# Editing an antibody Fv against a Streptomyces phosphopantetheine attachment site

The phosphopantetheine attachment site from Streptomyces posed a problem of mixed chemistry. Its helices and loops set exposed leucines among serines and charged residues, so a binder had to cover hydrocarbon without stranding polar groups away from water. The structures and outcomes described here were all computed, and none came from an assay.

Target sequence: MTEDSVLKAVLAAVREVAPGAEISDDTALIAQRVIDSLSLLSLVSLLEKEFSVTIRDSEILPAHFESPLAVRAFLKSKGC

Starting design: VH: QVQLQESGPGLVKPSETLSLTCTVSGFSVSSDNWHWVRQAPGKGLEWLGVILRSGPTSYNTPFTSRLTISVDTSKNQFSLKLSSVTAADTAVYYCARSDKAVLDHWGQGTLVTVSS VL: EIVLTQSPDFQSVTPKEKVTITCRASQSIDDSLHWYQQKPDQSPKLLIKHASTLESGIPSRFSGSGSGTDFTLTINSLEAEDAATYYCQQGFFLPYTFGQGTKLEIK

The predicted pose of the binder on its target:
Amino acid sequence: MTEDSVLKAVLAAVREVAPGAEISDDTALIAQRVIDSLSLLSLVSLLEKEFSVTIRDSEILPAHFESPLAVRAFLKSKGC
Amino acid sequence: QVQLQESGPGLVKPSETLSLTCTVSGFSVSSDNWHWVRQAPGKGLEWLGVILRSGPTSYNTPFTSRLTISVDTSKNQFSLKLSSVTAADTAVYYCARSDKAVLDHWGQGTLVTVSS
Amino acid sequence: EIVLTQSPDFQSVTPKEKVTITCRASQSIDDSLHWYQQKPDQSPKLLIKHASTLESGIPSRFSGSGSGTDFTLTINSLEAEDAATYYCQQGFFLPYTFGQGTKLEIK
């Protein structure tokens, strides 16, 4: 999995909700305040549209969104 | 100068729908994120929900089935509808703007009483 | 949900004295803790954002500190106009929550 279309889409989505952020695949999105509670809501909405999935409120957890890699792992668990 | 003004009926009957409007001045309603917060008489503040400038909404858990927040860009307003109200919904209702998850501007508040 | 517990619920204070109000979060919220002042019959007014950043126009006698779970609002020399109820609010995760409030009165 050296090239990963899911991870690339996740990075693009994060850049859309946090323009100008310097991010890599392991950036601490929440801890470094790249995303906050409101931009997380936007990110979830964008990911649902991009991947044609439903992300339930109970699935919106820090562990799933703490980094682009965490988001990717979560999306893989949803079948993406 | 951002200014927020709540408006709507001060008295609503039980089981009916509470409907309030917040008129925004000094900013476009489409450029920011907008919240409703309420305060029962003598009680603390309770966050109800948000509508983002990009469209998504999020509602506090007790209200997910009864609350709708929407935007009317042509009137530069956003609104709250709370269905099936009871006396427990009697409160002062505030609209507010957020900047980076901070509620930095608040309306003056409007009291809504739910009574038969 | 993230519960915020303020202490004390009520305090009667003498002008010019230092006042300390605490807010404890049920889990770490980093610095996503904000303080509001609400005077009788008025809407809340933002005082401190992100634990320690003073909002523009707020007197410098107000300060905030803390990170993680324990936060403090300090009024260094209380003025009569500071009689109000003070609320902490977390902005770390939706739904937002407020502390139960701390009412300050002047002796």
């Amino acid at each position: 999995m050296t090239e990963d279309s899911v991870l690339k889409a996740v990075l693009a989505a994060v850049r859309e909700v946090a323009p100008g952020a310097e991010i890599s695949d392991d950036t601490a999105l929440i801890a470094q305040r790249v995303i906050d509670s409101l931009s997380l809501l936007s990110l979830v909405s964008l990911l649902e549209k991009e991947f044609s999935v439903t992300i339930r409120d109970s699935e919106i957890l820090p562990a799933h969104f703490e980094s682009p890699l965490a988001v990717r792992a979560f999306l893989k668990s949803k079948g993406c | 100068q951002v200014q927020l003004q709540e408006s709507g009926p001060g008295l609503v009957k039980p089981s009916e729908t509470l409907s309030l409007t917040c008129t925004v001045s000094g900013f476009s309603v489409s450029s920011d994120n907008w919240h409703w917060v309420r305060q029962a008489p003598g009680k603390g503040l309770e966050w109800l929900g948000v509508i983002l400038r990009s469209g998504p909404t999020s509602y506090n858990t007790p209200f997910t089935s009864r609350l709708t927040i929407s935007v009317d860009t042509s009137k530069n307003q956003f609104s709250l509808k709370l269905s099936s109200v009871t006396a427990a919904d009697t409160a002062v209702y505030y609209c507010a703007r957020s900047d980076k998850a901070v509620l930095d501007h608040w309306g003056q508040g409007t009291l809504v009483t739910v009574s038969s | 949900e993230i519960v915020l517990t303020q202490s004390p619920d009520f305090q009667s204070v003498t002008p010019k004295e230092k006042v300390t109000i605490t807010c404890r979060a049920s889990q770490s919220i980093d610095d996503s803790l904000h303080w509001y002042q609400q005077k009788p019959d008025q809407s809340p007014k933002l005082l401190i954002k992100h634990a320690s950043t003073l909002e523009s126009g707020i007197p410098s006698r107000f300060s905030g500190s803390g990170s993680g779970t324990d936060f403090t609002l300090t009024i260094n020399s209380l003025e009569a106009e500071d009689a109000a109820t003070y609320y902490c609010q977390q902005g770390f995760f939706l739904p937002y929550t407020f502390g139960q409030g701390t009412k300050l009165e002047i002796k």

Numbering runs sequentially along each chain, not by an antibody scheme. Binder residues are marked VH or VL, and all others belong to the target. At the outset, VH Asn33, VH Leu52, VL Leu94 and their neighbours covered Leu38 and Leu41. VL Tyr96 and the backbone of VL Gly91 hydrogen-bonded to Ser37, and VL Asp31 formed a salt bridge with Arg33.

Step 1. Changing VL aspartate 31 to tyrosine and VL tyrosine 96 to phenylalanine left predicted binding about the same. The salt bridge to Arg33 became a packing contact, and VL Phe96, lacking the hydroxyl that had bonded to Ser37, lay against Leu38. New packing may have offset the lost polar bonds. The starting design was retained.

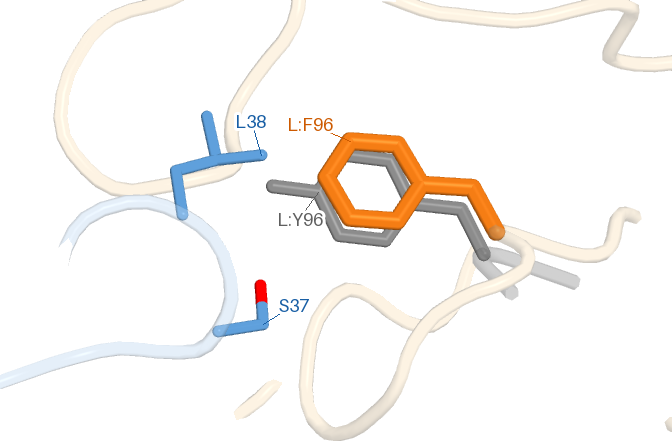
VL tyrosine 96 to phenylalanine beside Ser37 and Leu38, with the old side chain gray, the new one orange and target residues blue. Each close-up shows one of several predicted models, with close polar atoms joined by dashes; some don't hold up in repeat predictions, and the text doesn't count them.

Step 2. Once VH valine 50 and VH leucine 52 were both changed to isoleucine, the modelled grip loosened. In CDR-H2, VH Ile50 only grazed the target leucines, while VH Ile52 kept Leu41 but lost Leu38 and Ser42. VH Asn33 and VL Leu94 also left Leu38, whose poorer coverage probably outweighed a new salt bridge between VL Asp30 and Arg33.

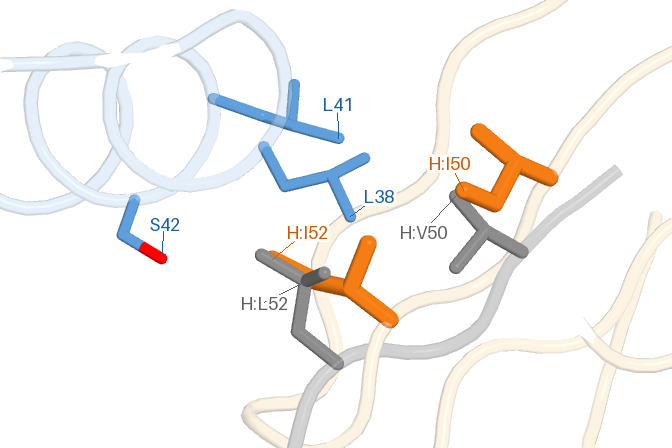
VH leucine 52 and VH valine 50 to isoleucine, with Leu38, Leu41 and Ser42.

Step 3. Given VH alanine 101 to glutamine and VL phenylalanine 92 to threonine, the variant was expected to bind less well than the starting design. VH Ala101 had skimmed Asp36, Ser37 and Leu38, and VL Phe92 had rested on the target's Ile30. Losing that ring may have mattered, but the complex could not be modelled reliably enough to show new contacts.

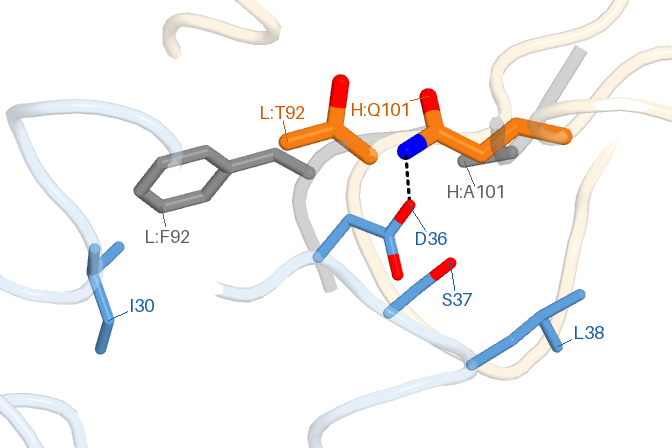
VH alanine 101 to glutamine and VL phenylalanine 92 to threonine, with target Ile30, Asp36, Ser37 and Leu38.

Step 4. Changing VH proline 56 to arginine and VH alanine 101 to valine improved predicted binding. Where the proline had lain on Leu41 and Ser45, the long, cationic arginine hydrogen-bonded to Ser45 and paired with Glu48. In CDR-H3, valine turned glancing contact into packing against Asp36 and Leu38. These gains apparently outweighed the loss of contacts from VH Val50 to Leu38 and VH Ser54 to Ser42. Both edits were carried forward.

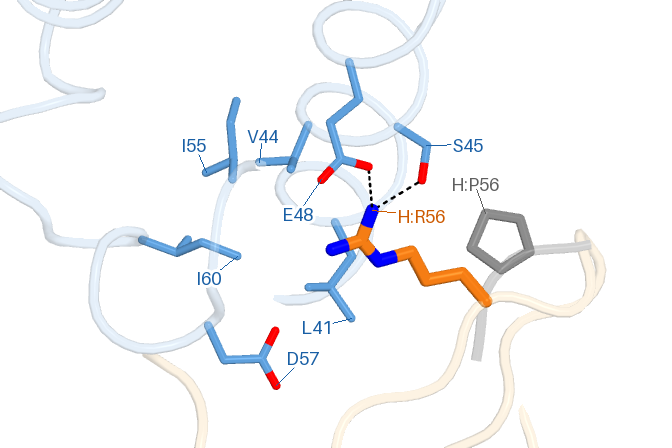
VH proline 56 to arginine, with Leu41, Ser45, Glu48 and Asp57.

Step 5. Once VH asparagine 33 was changed to threonine, VH leucine 52 to valine and VL tyrosine 96 to leucine, the predicted hold was weaker than in the best design so far. Threonine still met Leu38, but the shorter valine did not, and leucine could not hydrogen-bond to Ser37. VH Ser54 replaced VH Arg56 as the partner of Ser45. Added packing on Leu38 by VH His35 and VH Val50 seemingly failed to compensate.

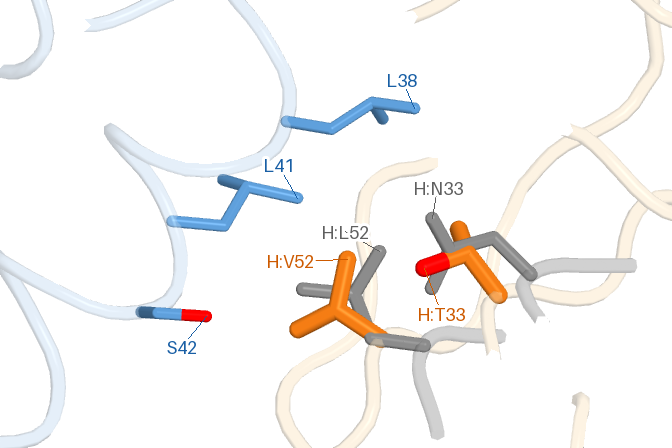
VH leucine 52 to valine and VH asparagine 33 to threonine, with Leu38, Leu41 and Ser42.

Step 6. Given VH lysine 100 to arginine and VL glycine 91 to serine, the variant was expected to surpass the best design so far in binding. The contacts hardly explained why. Arginine, like lysine, only brushed Asp36 and Leu38, and serine preserved the backbone bond to Ser37. Elsewhere, VL Tyr96 shifted its packing from Ser37 to Leu38, and VH Ser58 left Leu41. Both edits were kept.

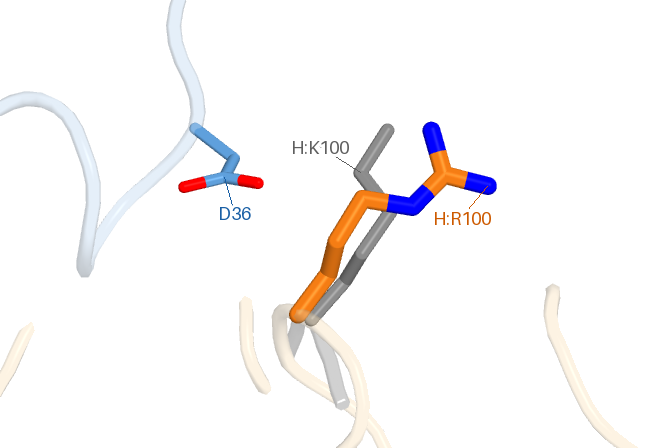
VH lysine 100 to arginine, with Asp36.

Step 7. Changing VL phenylalanine 93 to serine, VL leucine 94 to alanine and VL tyrosine 96 to arginine compromised predicted binding. These CDR-L3 residues had bonded to Ser37 and covered Leu38, Leu40, Leu41 and the stretch from Ile60 to Pro62. The Fv now took a different pose, with the serine at Lys78, the alanine at Lys78 and Gly79, and the arginine bonded to Ser52. Removing so much nonpolar surface probably unseated the loop.

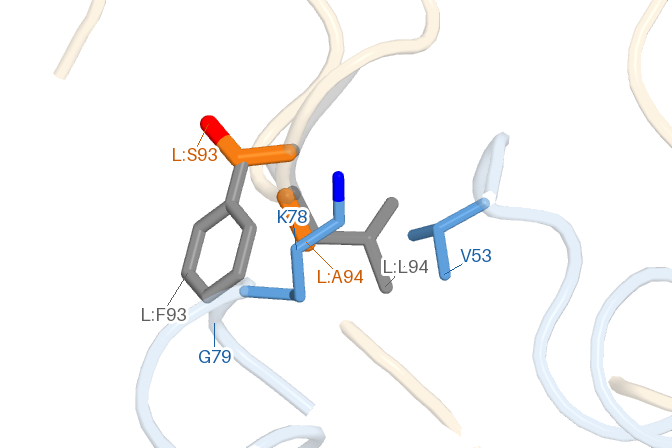
VL phenylalanine 93 to serine and VL leucine 94 to alanine, with Val53, Lys78 and Gly79, the old binder laid onto the new pose.

Step 8. Once VH arginine 56 was changed to phenylalanine and VL aspartate 31 to asparagine, the modelled grip slackened. The arginine had bonded to Ser45 and by then paired with both Glu48 and Asp57, whereas the ring merely lay on Leu41, Ser42 and Ser45. The neutral asparagine scarcely reached Arg33. Lost charge pairing was the likely cause, though the two edits could not be separated.

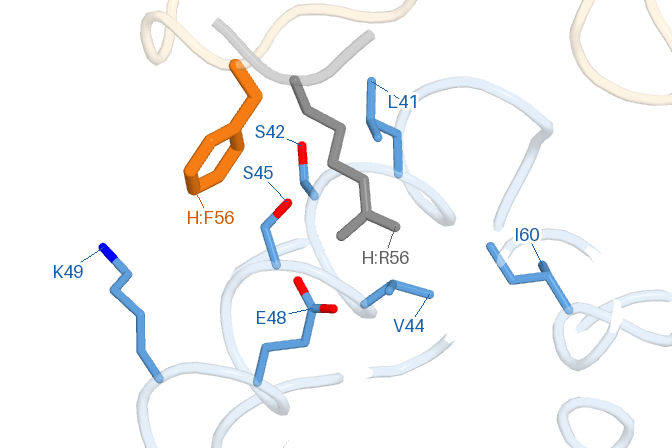
VH arginine 56 to phenylalanine, with Leu41, Ser42, Ser45 and Glu48.

Step 9. Given VL aspartate 30 to isoleucine and VL tyrosine 96 to phenylalanine, the variant was expected to bind about as well as the best design so far, which stayed in place. Isoleucine settled on Ala31, which aspartate had only grazed. Phenylalanine kept Leu38 but gave up Ser37, and VH Arg56 lost Asp57. As in step 1, the hydroxyl seemed expendable, at least alongside new packing.

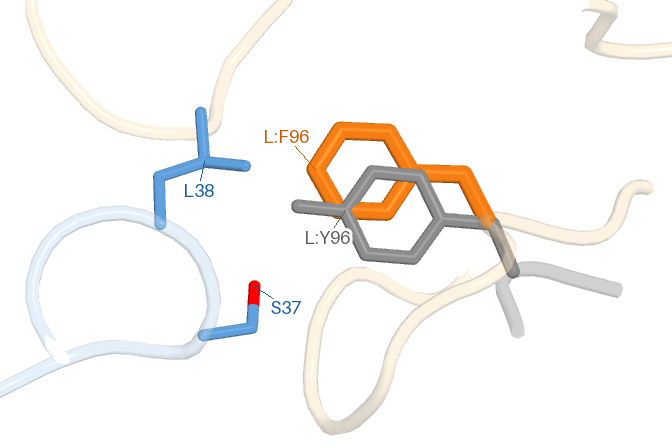
VL tyrosine 96 to phenylalanine, with Ser37 and Leu38.

Step 10. Changing VH arginine 56 to glutamine, VH valine 101 to isoleucine and VL tyrosine 96 to aspartate severely compromised predicted binding. No dependable pose emerged. The edits removed the cation serving Glu48 and Asp57, added bulk beside Asp36 and replaced a ring on Leu38 with a carboxylate, which is costly to bury. Any of these could have contributed.

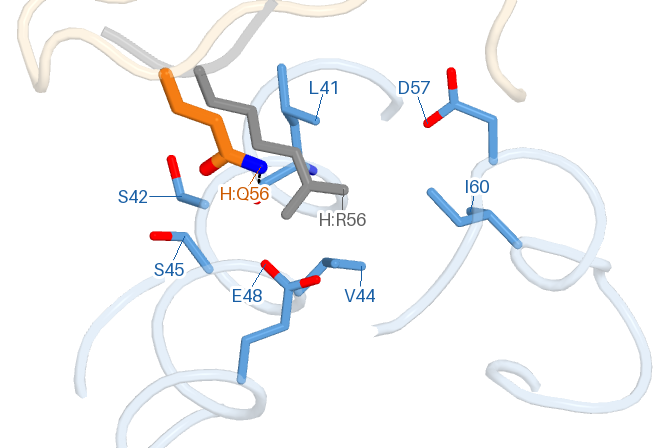
VH arginine 56 to glutamine, with Val44, Ser45, Glu48 and Asp57.

Step 11. Once VH asparagine 33 was changed to aspartate, VL phenylalanine 93 to isoleucine and VL tyrosine 96 to phenylalanine, the Fv was predicted to hold the target more loosely. The aspartate largely withdrew from Leu38, perhaps because charge suited that surface poorly. Isoleucine gave up Leu40, Ile60, Leu61 and Pro62 for a faint touch on Ser37, while VL Phe96 retained only Leu38. No single loss could be blamed.

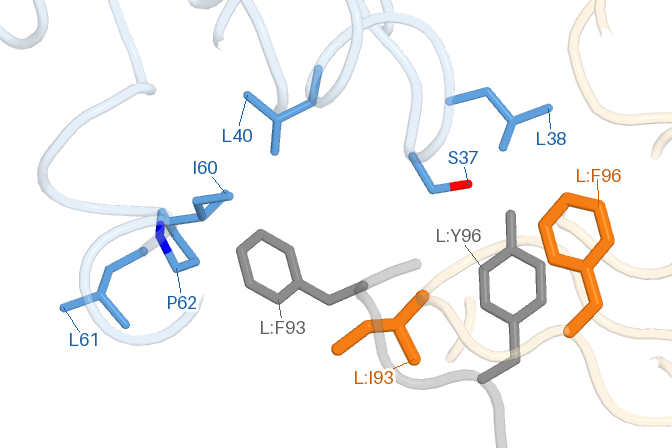
VL phenylalanine 93 to isoleucine and VL tyrosine 96 to phenylalanine, with Ser37, Leu38, Leu40 and Pro62.

Step 12. Given VH arginine 100 to serine and VL serine 91 to arginine, binding was expected to fall far short of the best design so far. The variant could not be placed with confidence. VH Arg100 had only brushed Asp36 and Leu38, while VL Ser91 had held Ser37 through its backbone. A bulky arginine might have crowded that close approach, and removing a cation near Asp36 might also have hurt.

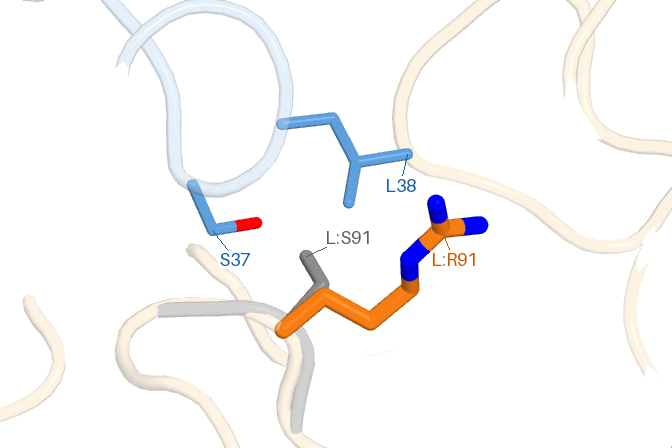
VL serine 91 to arginine, with Ser37 and Leu38, the variant laid onto the earlier pose.

Step 13. Changing VH serine 54 to asparagine, VL aspartate 30 to isoleucine and VL phenylalanine 93 to isoleucine improved predicted binding. VH Asn54 lightly touched Ser42 and Ser45, where serine had lacked a steady partner, and VL Ile30 again covered Ala31. VL Ile93 kept only Pro62 from the ring's broader patch. Both isoleucines had appeared in earlier variants that brought no gain, so the benefit could be assigned only to the combination. All three edits were carried forward.

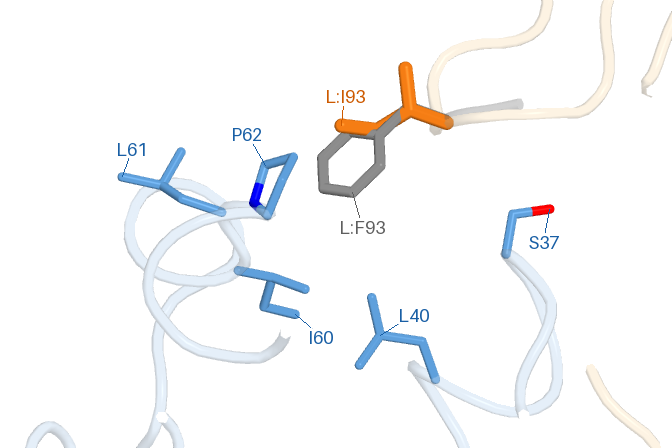
VL phenylalanine 93 to isoleucine, with Leu40, Ile60, Leu61 and Pro62.

Step 14. Once VH threonine 57 was changed to tyrosine, VH valine 101 to leucine and VL aspartate 31 to tyrosine, the modelled grip became far looser. VH position 57 still had no steady partner, and leucine, like valine, met Asp36 and Leu38. The salt bridge to Arg33 gave way to packing, but that exchange had been tolerated in step 1. The contacts left so large a drop unexplained.

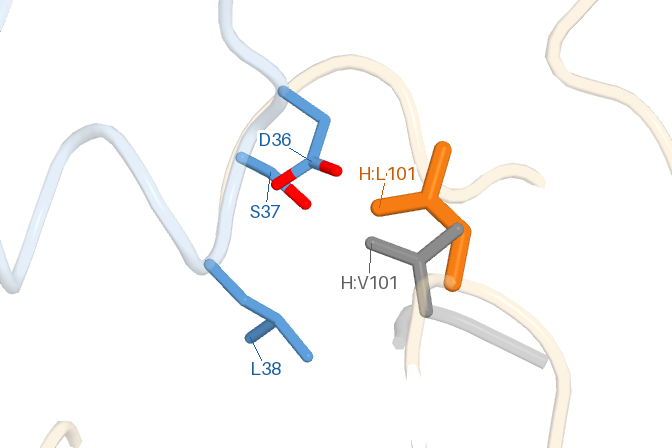
VH valine 101 to leucine, with Asp36, Ser37 and Leu38.

Step 15. Given VH asparagine 54 to serine, VH arginine 56 to histidine and VL isoleucine 30 to aspartate, the variant was expected to trail the best design so far in binding. The shorter, mostly neutral histidine kept Leu41 but lost Val44, both salt bridges and the hydrogen bonds to Ser45 and the Ile55 backbone. VL Asp30 left Ala31, and VH Ser54 only grazed Ser42. A new bond from VH Arg100 to the Arg33 backbone apparently could not offset these losses.

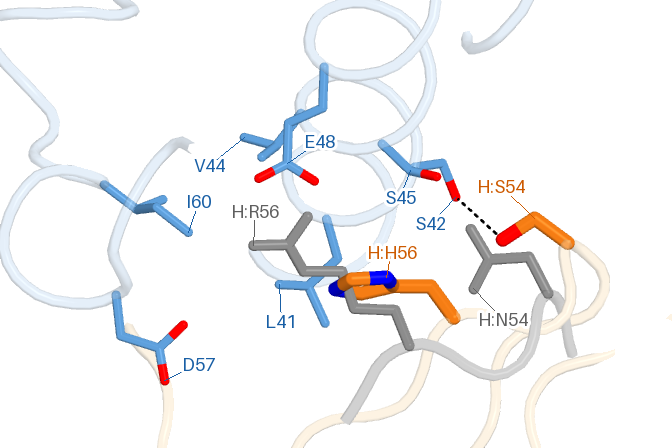
VH arginine 56 to histidine and VH asparagine 54 to serine, with Leu41, Ser42, Ser45, Glu48 and Asp57.

The design from step 13 was the best overall, with a confidently modelled interface and far better predicted binding than the start. It carried VH Asn54, VH Arg56, VH Arg100, VH Val101, VL Ile30, VL Ser91 and VL Ile93.

Final design: VH: QVQLQESGPGLVKPSETLSLTCTVSGFSVSSDNWHWVRQAPGKGLEWLGVILRNGRTSYNTPFTSRLTISVDTSKNQFSLKLSSVTAADTAVYYCARSDRVVLDHWGQGTLVTVSS VL: EIVLTQSPDFQSVTPKEKVTITCRASQSIIDSLHWYQQKPDQSPKLLIKHASTLESGIPSRFSGSGSGTDFTLTINSLEAEDAATYYCQQSFILPYTFGQGTKLEIK

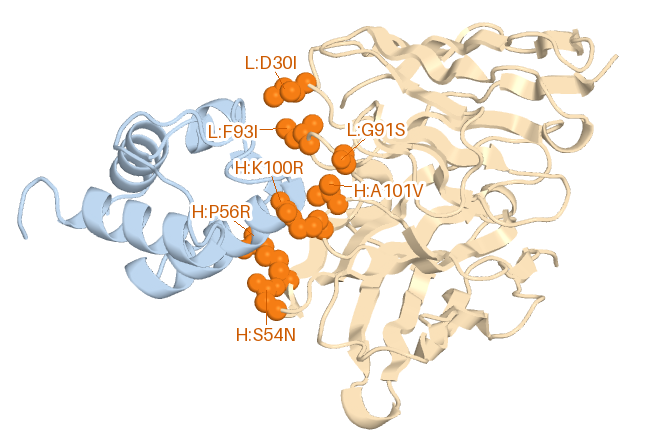
The final complex, with the target pale blue, the binder pale orange and side chains that differ from the start as orange spheres.

Overall, the predictions favored a snug, uncharged cover over Leu38 and Leu41, supplied by VH Asn33, VH Leu52, VH Val101, VL Leu94 and an aromatic ring at VL position 96. Beside it, a small residue at VL position 91 offered its backbone to Ser37, while nonpolar side chains at VL positions 30, 92 and 93 met the target's Ala31, Ile30 and Pro62, respectively. At the rim they favored complementary charges, chiefly VH Arg56 reaching Glu48 and Asp57, along with VL Asp31 at Arg33 and VH Arg100, which paired with Asp36 in the final model. Although edits always came in groups, the predictions argued against reshaping VH Leu52, replacing VH Arg56, enlarging VH Val101, stripping CDR-L3 of its nonpolar surface, or placing charge at VH position 33 or VL positions 91 and 96.